Substitutions in a minibinder against a MoaD/ThiS family protein

The target is a MoaD/ThiS family protein from Ignisphaera. Its site combines mostly nonpolar strand residues, several polar and charged neighbors, and a glycine-rich C-terminal tail.

Target sequence: MPKILLMGSLRNIFGCAEISLDETKEMSFTELIRKLCAKDKRFEQIFEPNGAPRPGYLVLVDQVDVRIFDDMSKILVKSESVITIIPVVHGG

Starting binder, 75 residues: SEPEAILRIFIRAAAEFINFMKKALESGKGREALLEAIEIVKEKGSPKDYRRVERYLSTDEAIDSFIAFLRDALQ

The predicted pose of the binder on its target:
């Protein structure tokens, strides 16, 4: 099952450091984020409706910054994937 | 912002940068690890990226500030 690692202040906001996602099939990053926000509205503060991280958040899929891709819908999230969310609000 | 841009440069150039820095910060070796990461950017990053990192981290005060930023962000 893919998992989300929450770093920095996000651990206090969510009350945990890790969330396991109940997904057994591979899917695109944008589809996964859309599903995630539908199930847990707290993620709307991190992601725009199209799945893009909002300003002040750095998001990695398997330690690769999602913003380096021209099209995030092409990023494949696998069952063993780790999504890391790092708040960088005051540092940019 | 500039600290975020610098962090993204390190992540692009150095595989496992986040895990590497977390471990180094926990052991009190953040400055040493950051200096190693700068050399990786020099070797594997674009010249533009290296110049930006070098300019930003050019003083001890800037390095200390960036380490504090990392410690807060990566806790």
């Amino acid at each position: 099952m893919p998992k989300i690692l929450l770093m920095g202040s996000l651990r206090n906001i969510f009350g945990c450091a890790e969330i396991s996602l109940d997904e057994t099939k591979e899917m695109s990053f944008t589809e996964l984020i859309r599903k995630l926000c539908a199930k847990d509205k707290r993620f709307e503060q991190i992601f725009e409706p199209n799945g893009a991280p909002r300003p002040g958040y750095l998001v990695l899929v398997d330690q690769v910054d999602v913003r380096i891709f021209d099209d995030m819908s092409k990023i494949l999230v696998k069952s063993e994937s780790v999504i890391t969310i790092i708040p960088v609000v005051h540092g940019g | 912002s500039e600290p975020e841009a610098i962090l993204r440069i390190f992540i692009r150039a150095a595989a496992e940068f986040i895990n590497f820095m977390k471990k180094a910060l926990e052991s009190g070796k953040g400055r040493e690890a950051l200096l190693e990461a700068i050399e990786i950017v020099k070797e594997k990053g674009s010249p533009k990226d290296y110049r930006r990192v070098e300019r930003y981290l050019s003083t001890d005060e800037a390095i200390d500030s960036f380490i504090a930023f990392l410690r807060d962000a990566l806790q």

All structures and binding changes here are computed, and none is measured. Each variant is made from the incumbent, the best design so far, and its substitutions carry forward only if it takes over that role.

1. Suppose we introduce E4L, L7R and Q75K. What happens to binding? Prediction: It falls sharply, and no reliable complex forms in the model. In the incumbent, E4 and L7 of helix 1 rest on target V88 and L58, while Q75 shares a backbone hydrogen bond with target G8. A charge beside nonpolar L58 may be costly, but no substitution is isolated.

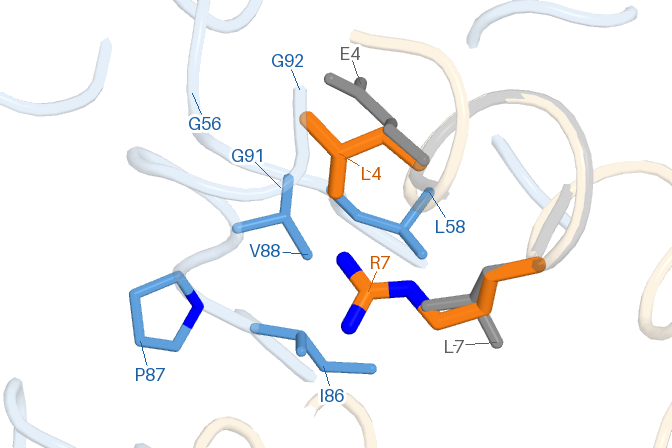
E4L and L7R laid onto the incumbent's pose, with old side chains gray, new ones orange, and target residues, including L58 and V88, blue. In every panel, a dashed line is a polar contact in that particular model; some don't hold up in repeat predictions, and the text doesn't count them.

2. Do I18T, A73S and Q75K weaken or strengthen binding? Prediction: They weaken it greatly, leaving the binder's placement uncertain. Binder I18, in helix 2, lies against target M7 and I86, while A73 and Q75 bond to the backbone of target G8. Threonine may be too polar for that greasy patch, though the other substitutions could contribute.

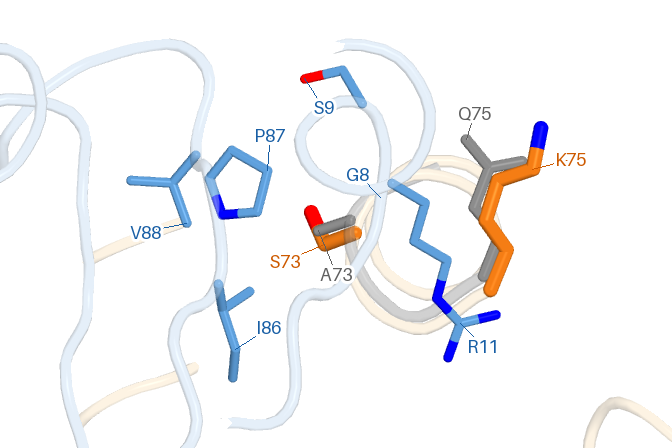
A73S and Q75K with target G8, S9, R11 and I86.

3. True or false: L7Y with F69L strengthens binding? Prediction: False; binding gets weaker. Binder Y7 keeps target L58 and adds V88, while position 69, in helix 5, trades target V88 and G91 for V89. An added contact need not improve the whole interface.

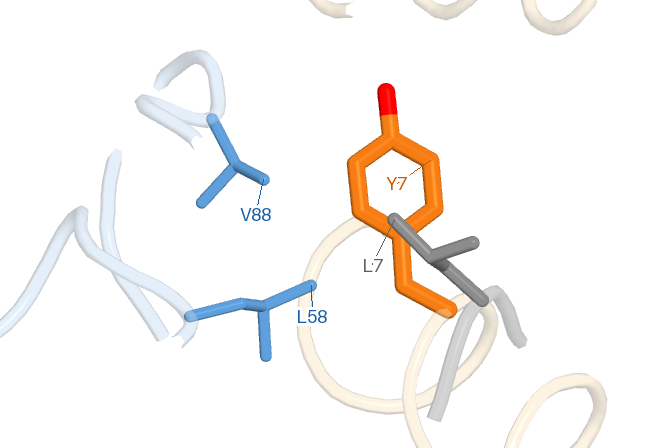
L7Y with target L58 and V88.

4. Is the K23E variant a stronger binder than the incumbent, or a weaker one? Prediction: Neither; it binds about equally. This helix 2 position makes no lasting target contact as lysine or glutamate, which probably explains why reversing its charge matters little.

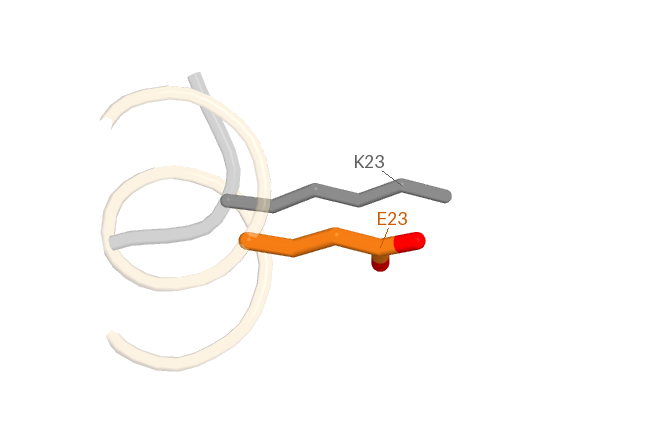
K23E, with no target residue near enough to draw.

5. Should we expect N19P to improve the binder? Prediction: Yes, and this variant becomes the incumbent. Binder N19 only grazes target Q63, whereas proline settles against it. Binder S1 also gains a backbone-to-backbone hydrogen bond with target G91. Proline often disrupts helices, but near the start of helix 2 its rigid ring may steady the local shape.

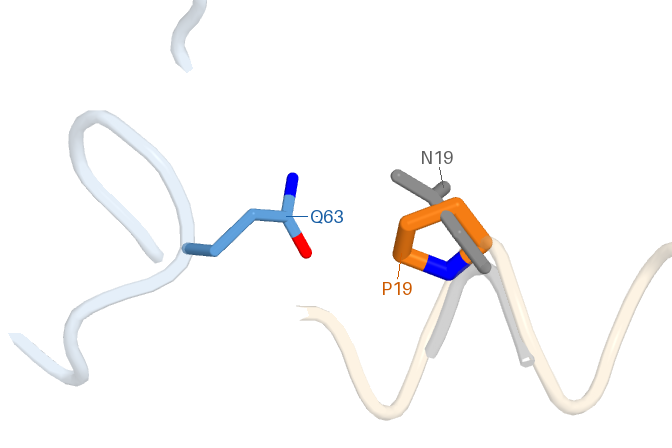
N19P with target Q63.

6. What happens to binding with E4T and P19H? Prediction: It decreases. Binder T4 still meets target V88 and G92 but lacks glutamate's G91 contact and hydrogen bond to the G92 backbone, and H19 lets go of target Q63. Binder S1 shifts its packing from target G91 to H90 and loses its own G92 bond, while I18 loses target M7. Either substitution could be responsible.

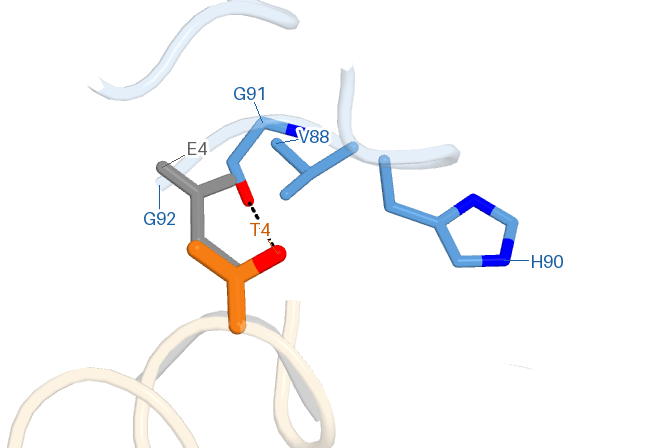
E4T with target V88, H90, G91 and G92.

7. Do E16G, I18V and K22I weaken or strengthen binding? Prediction: They strengthen it, and all three join P19 in the incumbent. Binder loop position 16 gives up a faint contact with target Q63. V18 keeps target I86 and exchanges M7 for L60. I22 only brushes target M7, which lysine leans on, but removes a positive charge near target R11. Less repulsion and a different nonpolar fit are both plausible causes.

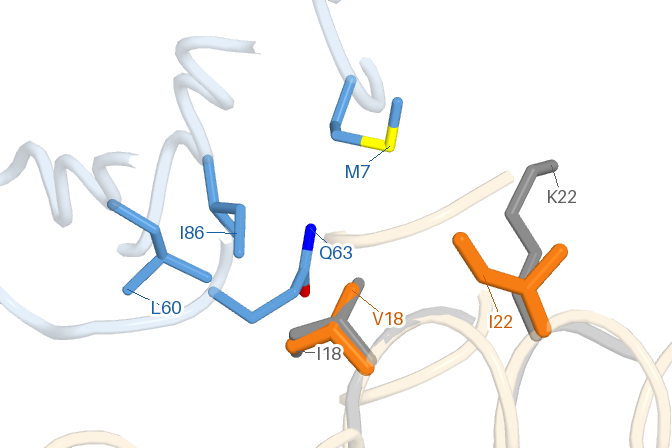
I18V and K22I with target M7, L60, Q63 and I86.

8. True or false: E4H, L7I and D72N together strengthen binding? Prediction: False; it becomes far weaker, with no dependable binding mode. The incumbent's E4 and L7 cover target V88 and L58, while D72 skims target G8 and S9. Isoleucine remains nonpolar but branches nearer the backbone, so shape may matter, although its effect cannot be separated here.

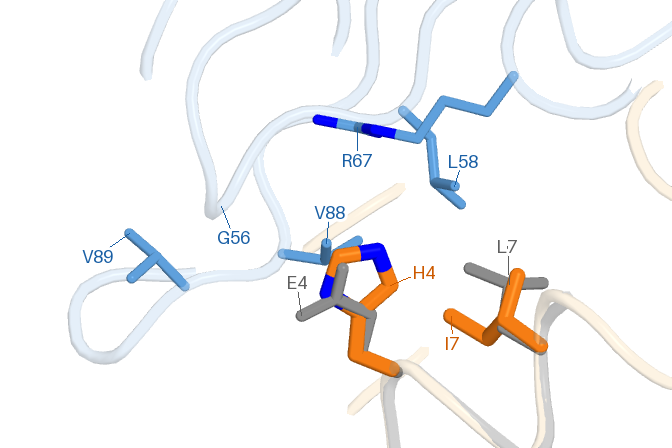
E4H and L7I with target L58, R67 and V88.

9. Is the variant with R8K, I22D and L74K a stronger binder or a weaker one? Prediction: A much weaker one, which cannot be placed with confidence. The incumbent's R8, in helix 1, forms a salt bridge with target D65 and lies against L58 and R67. Its I22 brushes target M7, and L74, in helix 5, meets target I86. Charges may suit those last two nonpolar partners poorly, and lysine may not reproduce arginine's geometry.

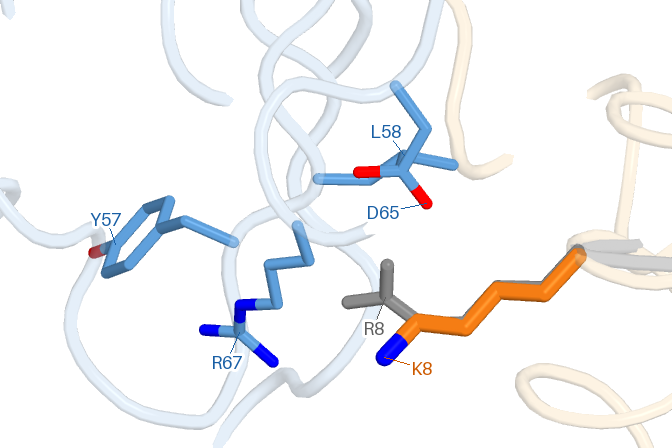
R8K laid onto the incumbent's pose, with target Y57, L58, D65 and R67.

10. Should we expect L74W to improve the binder? Prediction: No, expect a large decline and no well-defined complex. Binder L74 sits against target I86. Tryptophan is also hydrophobic, so the likely difficulty is fitting its bulky rings into leucine's space.

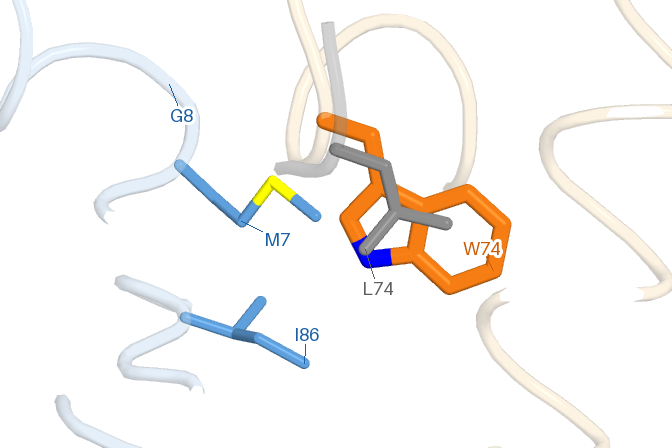
L74W with target M7, G8 and I86.

11. Suppose we introduce L7N. What happens to binding? Prediction: It drops steeply, and the model finds no convincing arrangement. Binder L7 gives target L58 a nonpolar partner. A polar amide probably covers that surface poorly and is costly to remove from water.

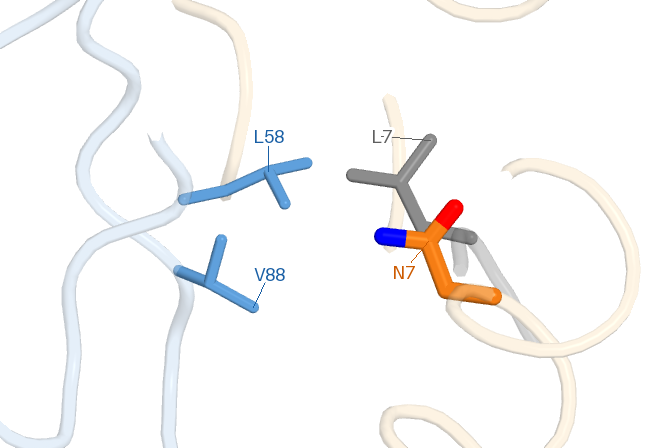
L7N with target L58 and V88.

12. Do R8V and A73Y weaken or strengthen binding? Prediction: They weaken it severely, leaving the docking in doubt. Valine cannot replace binder R8's salt bridge to target D65. Binder A73 comes close enough to bond backbone to backbone with target G8, an approach that tyrosine might obstruct.

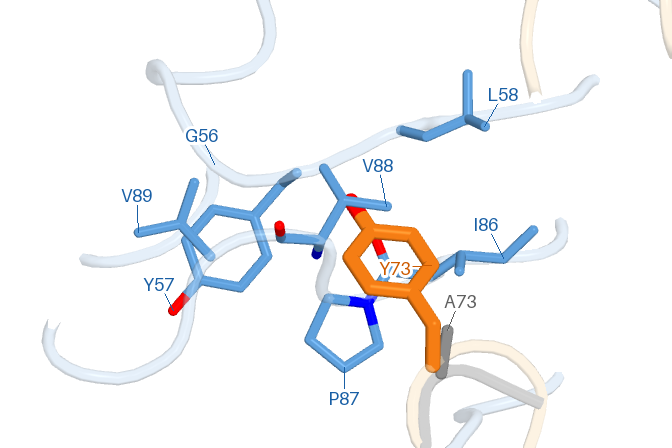
A73Y laid onto the incumbent's pose, with target L58, I86, P87 and V88.

13. True or false: R8Y with A73Q strengthens binding? Prediction: False; binding is far weaker, and no trustworthy complex emerges. Tyrosine offers packing surface but no positive charge for target D65, and glutamine adds bulk where the binder bonds to target G8. Either could account for the loss.

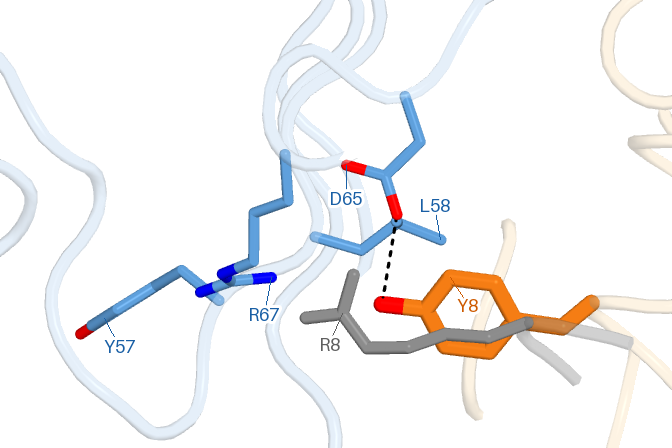
R8Y with target Y57, L58, D65 and R67.

14. Is the R8D variant a stronger binder or a weaker one? Prediction: A far weaker one, with no reliable placement. Binder R8 lies near the like charge of target R67, so an acid might seem attractive. However, aspartate gives up the salt bridge, probably repels target D65, and offers little surface to L58.

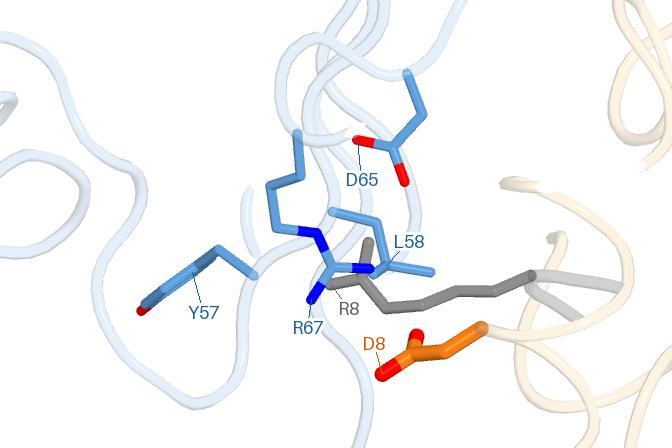
R8D with target Y57, L58, D65 and R67.

15. Should we expect R8T to improve the binder? Prediction: No, expect a large decline. Binder T8 hardly reaches target L58 and D65, and the salt bridge disappears. Binder I11 also loses target L58, and V18 loses L60 and I86. Since even a neutral replacement is costly, arginine's reach and charge appear to help seat the wider interface.

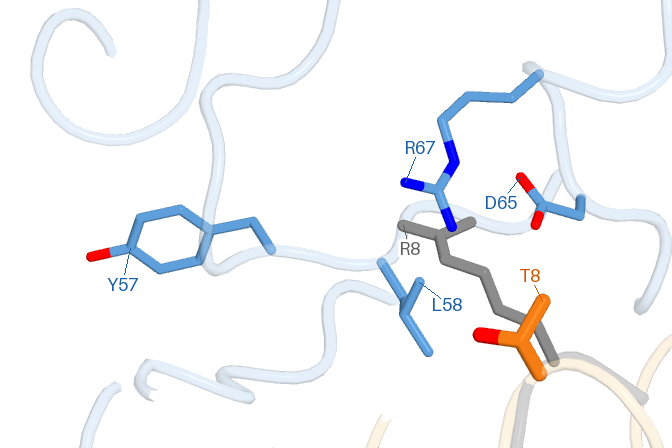
R8T with target Y57, L58, D65 and R67.

16. What happens to binding with G30A and A37G? Prediction: It increases, and both substitutions enter the incumbent. These helix 3 positions have no persistent target contact before or after, so contacts do not explain the gain. An effect on the binder's own fold is possible.

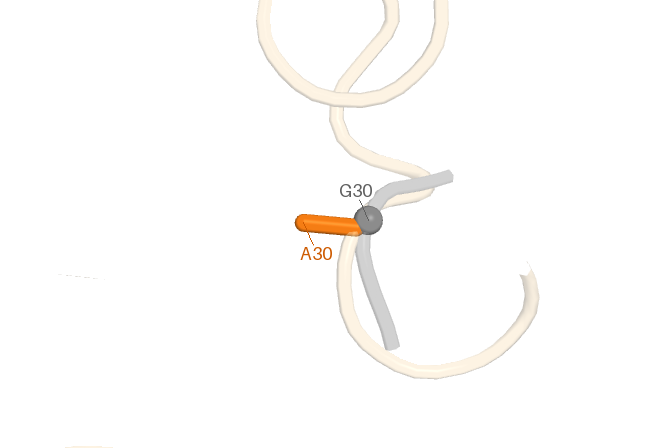
G30A, with no target residue near enough to draw.

17. Do S1H, I11F and L74M weaken or strengthen binding? Prediction: They weaken it greatly. Binder H1 keeps the hydrogen bond to target G91 and adds H90, F11 in helix 1 retains target L58 and L60, and E4 gains L58. M74, however, replaces leucine's packing against target I86 with glancing contacts to M7, G8, R11 and I86. That looser fit, or crowding by phenylalanine, may outweigh the additions.

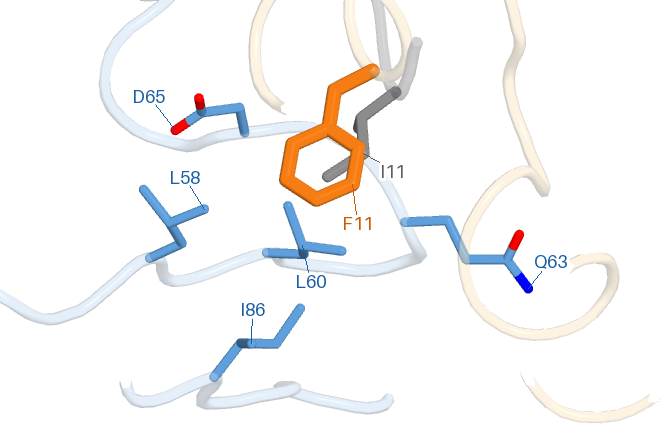
I11F with target L58, L60, Q63, D65 and I86.

18. True or false: K29E strengthens binding? Prediction: False; it is essentially unchanged, and the incumbent stays. Neither side chain at this helix 3 position steadily engages the target, so its charge probably has little influence.

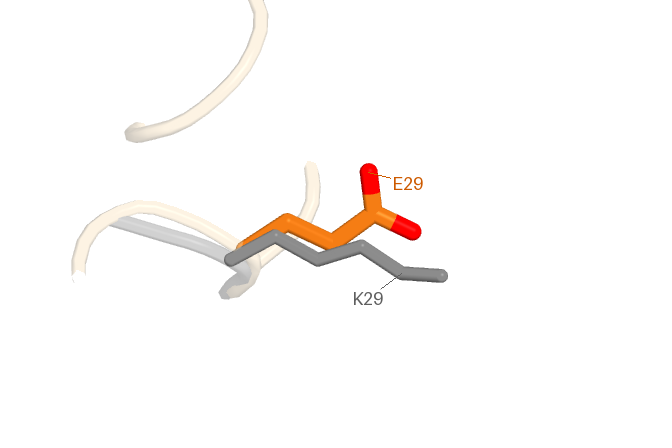
K29E, with no target residue near enough to draw.

19. Is the variant with E2R, E4R and R8I a stronger binder or a weaker one? Prediction: A much weaker one. Binder position 2 still just grazes target G92. R4 keeps target V88 and bonds to the P55 backbone, but brings a like charge near R67. I8 holds target L58 without the D65 salt bridge, and binder I11 loses L58. The missing bridge fits the earlier position 8 results, though repulsion may contribute.

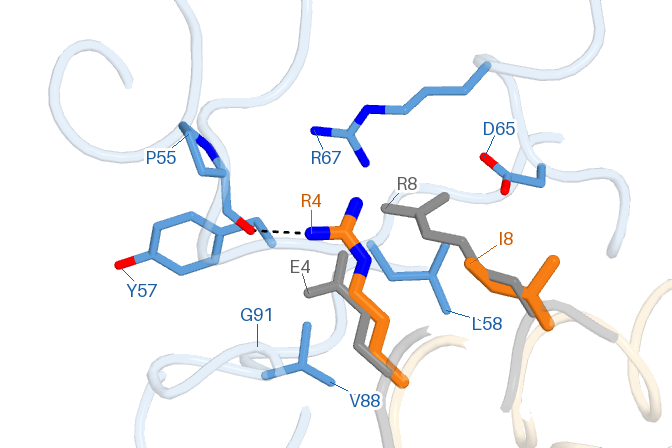
E4R and R8I with target P55, L58, D65, R67 and V88.

The best design is variant 16, which carries E16G, I18V, N19P, K22I, G30A and A37G. It is predicted to bind far better than the start, with a confidently modelled interface.

Final sequence: SEPEAILRIFIRAAAGFVPFMIKALESGKAREALLEGIEIVKEKGSPKDYRRVERYLSTDEAIDSFIAFLRDALQ

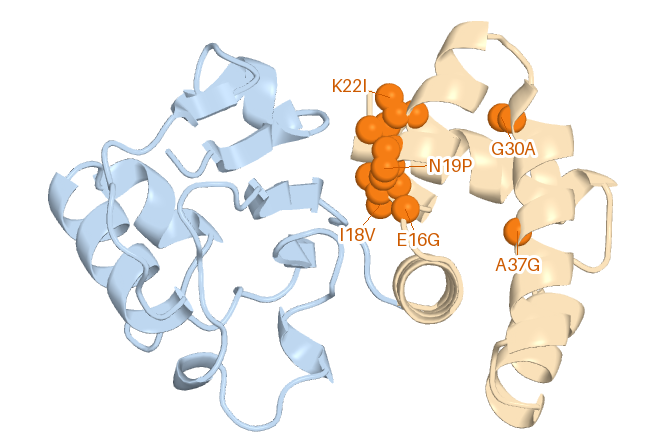
The final complex, with the target pale blue, the binder pale orange, and side chains that differ from the start as orange spheres.

The predictions favor a binder that covers the target's nonpolar strands and pairs with its D65. Single substitutions give the clearest support for arginine at binder position 8 reaching D65, leucine at 7 against L58, leucine at 74 against I86, and proline at 19 against Q63. Less directly, they favor keeping binder I11 and V18 over target L58, L60 and I86, an uncharged residue at 22, E4 and F69 on target V88, a small A73 beside target G8, and S1 at the target's tail. They argue against short or acidic side chains at binder position 8, a small polar one at 7 and a very bulky one at 74, while charge reversals at 23 and 29 make little difference.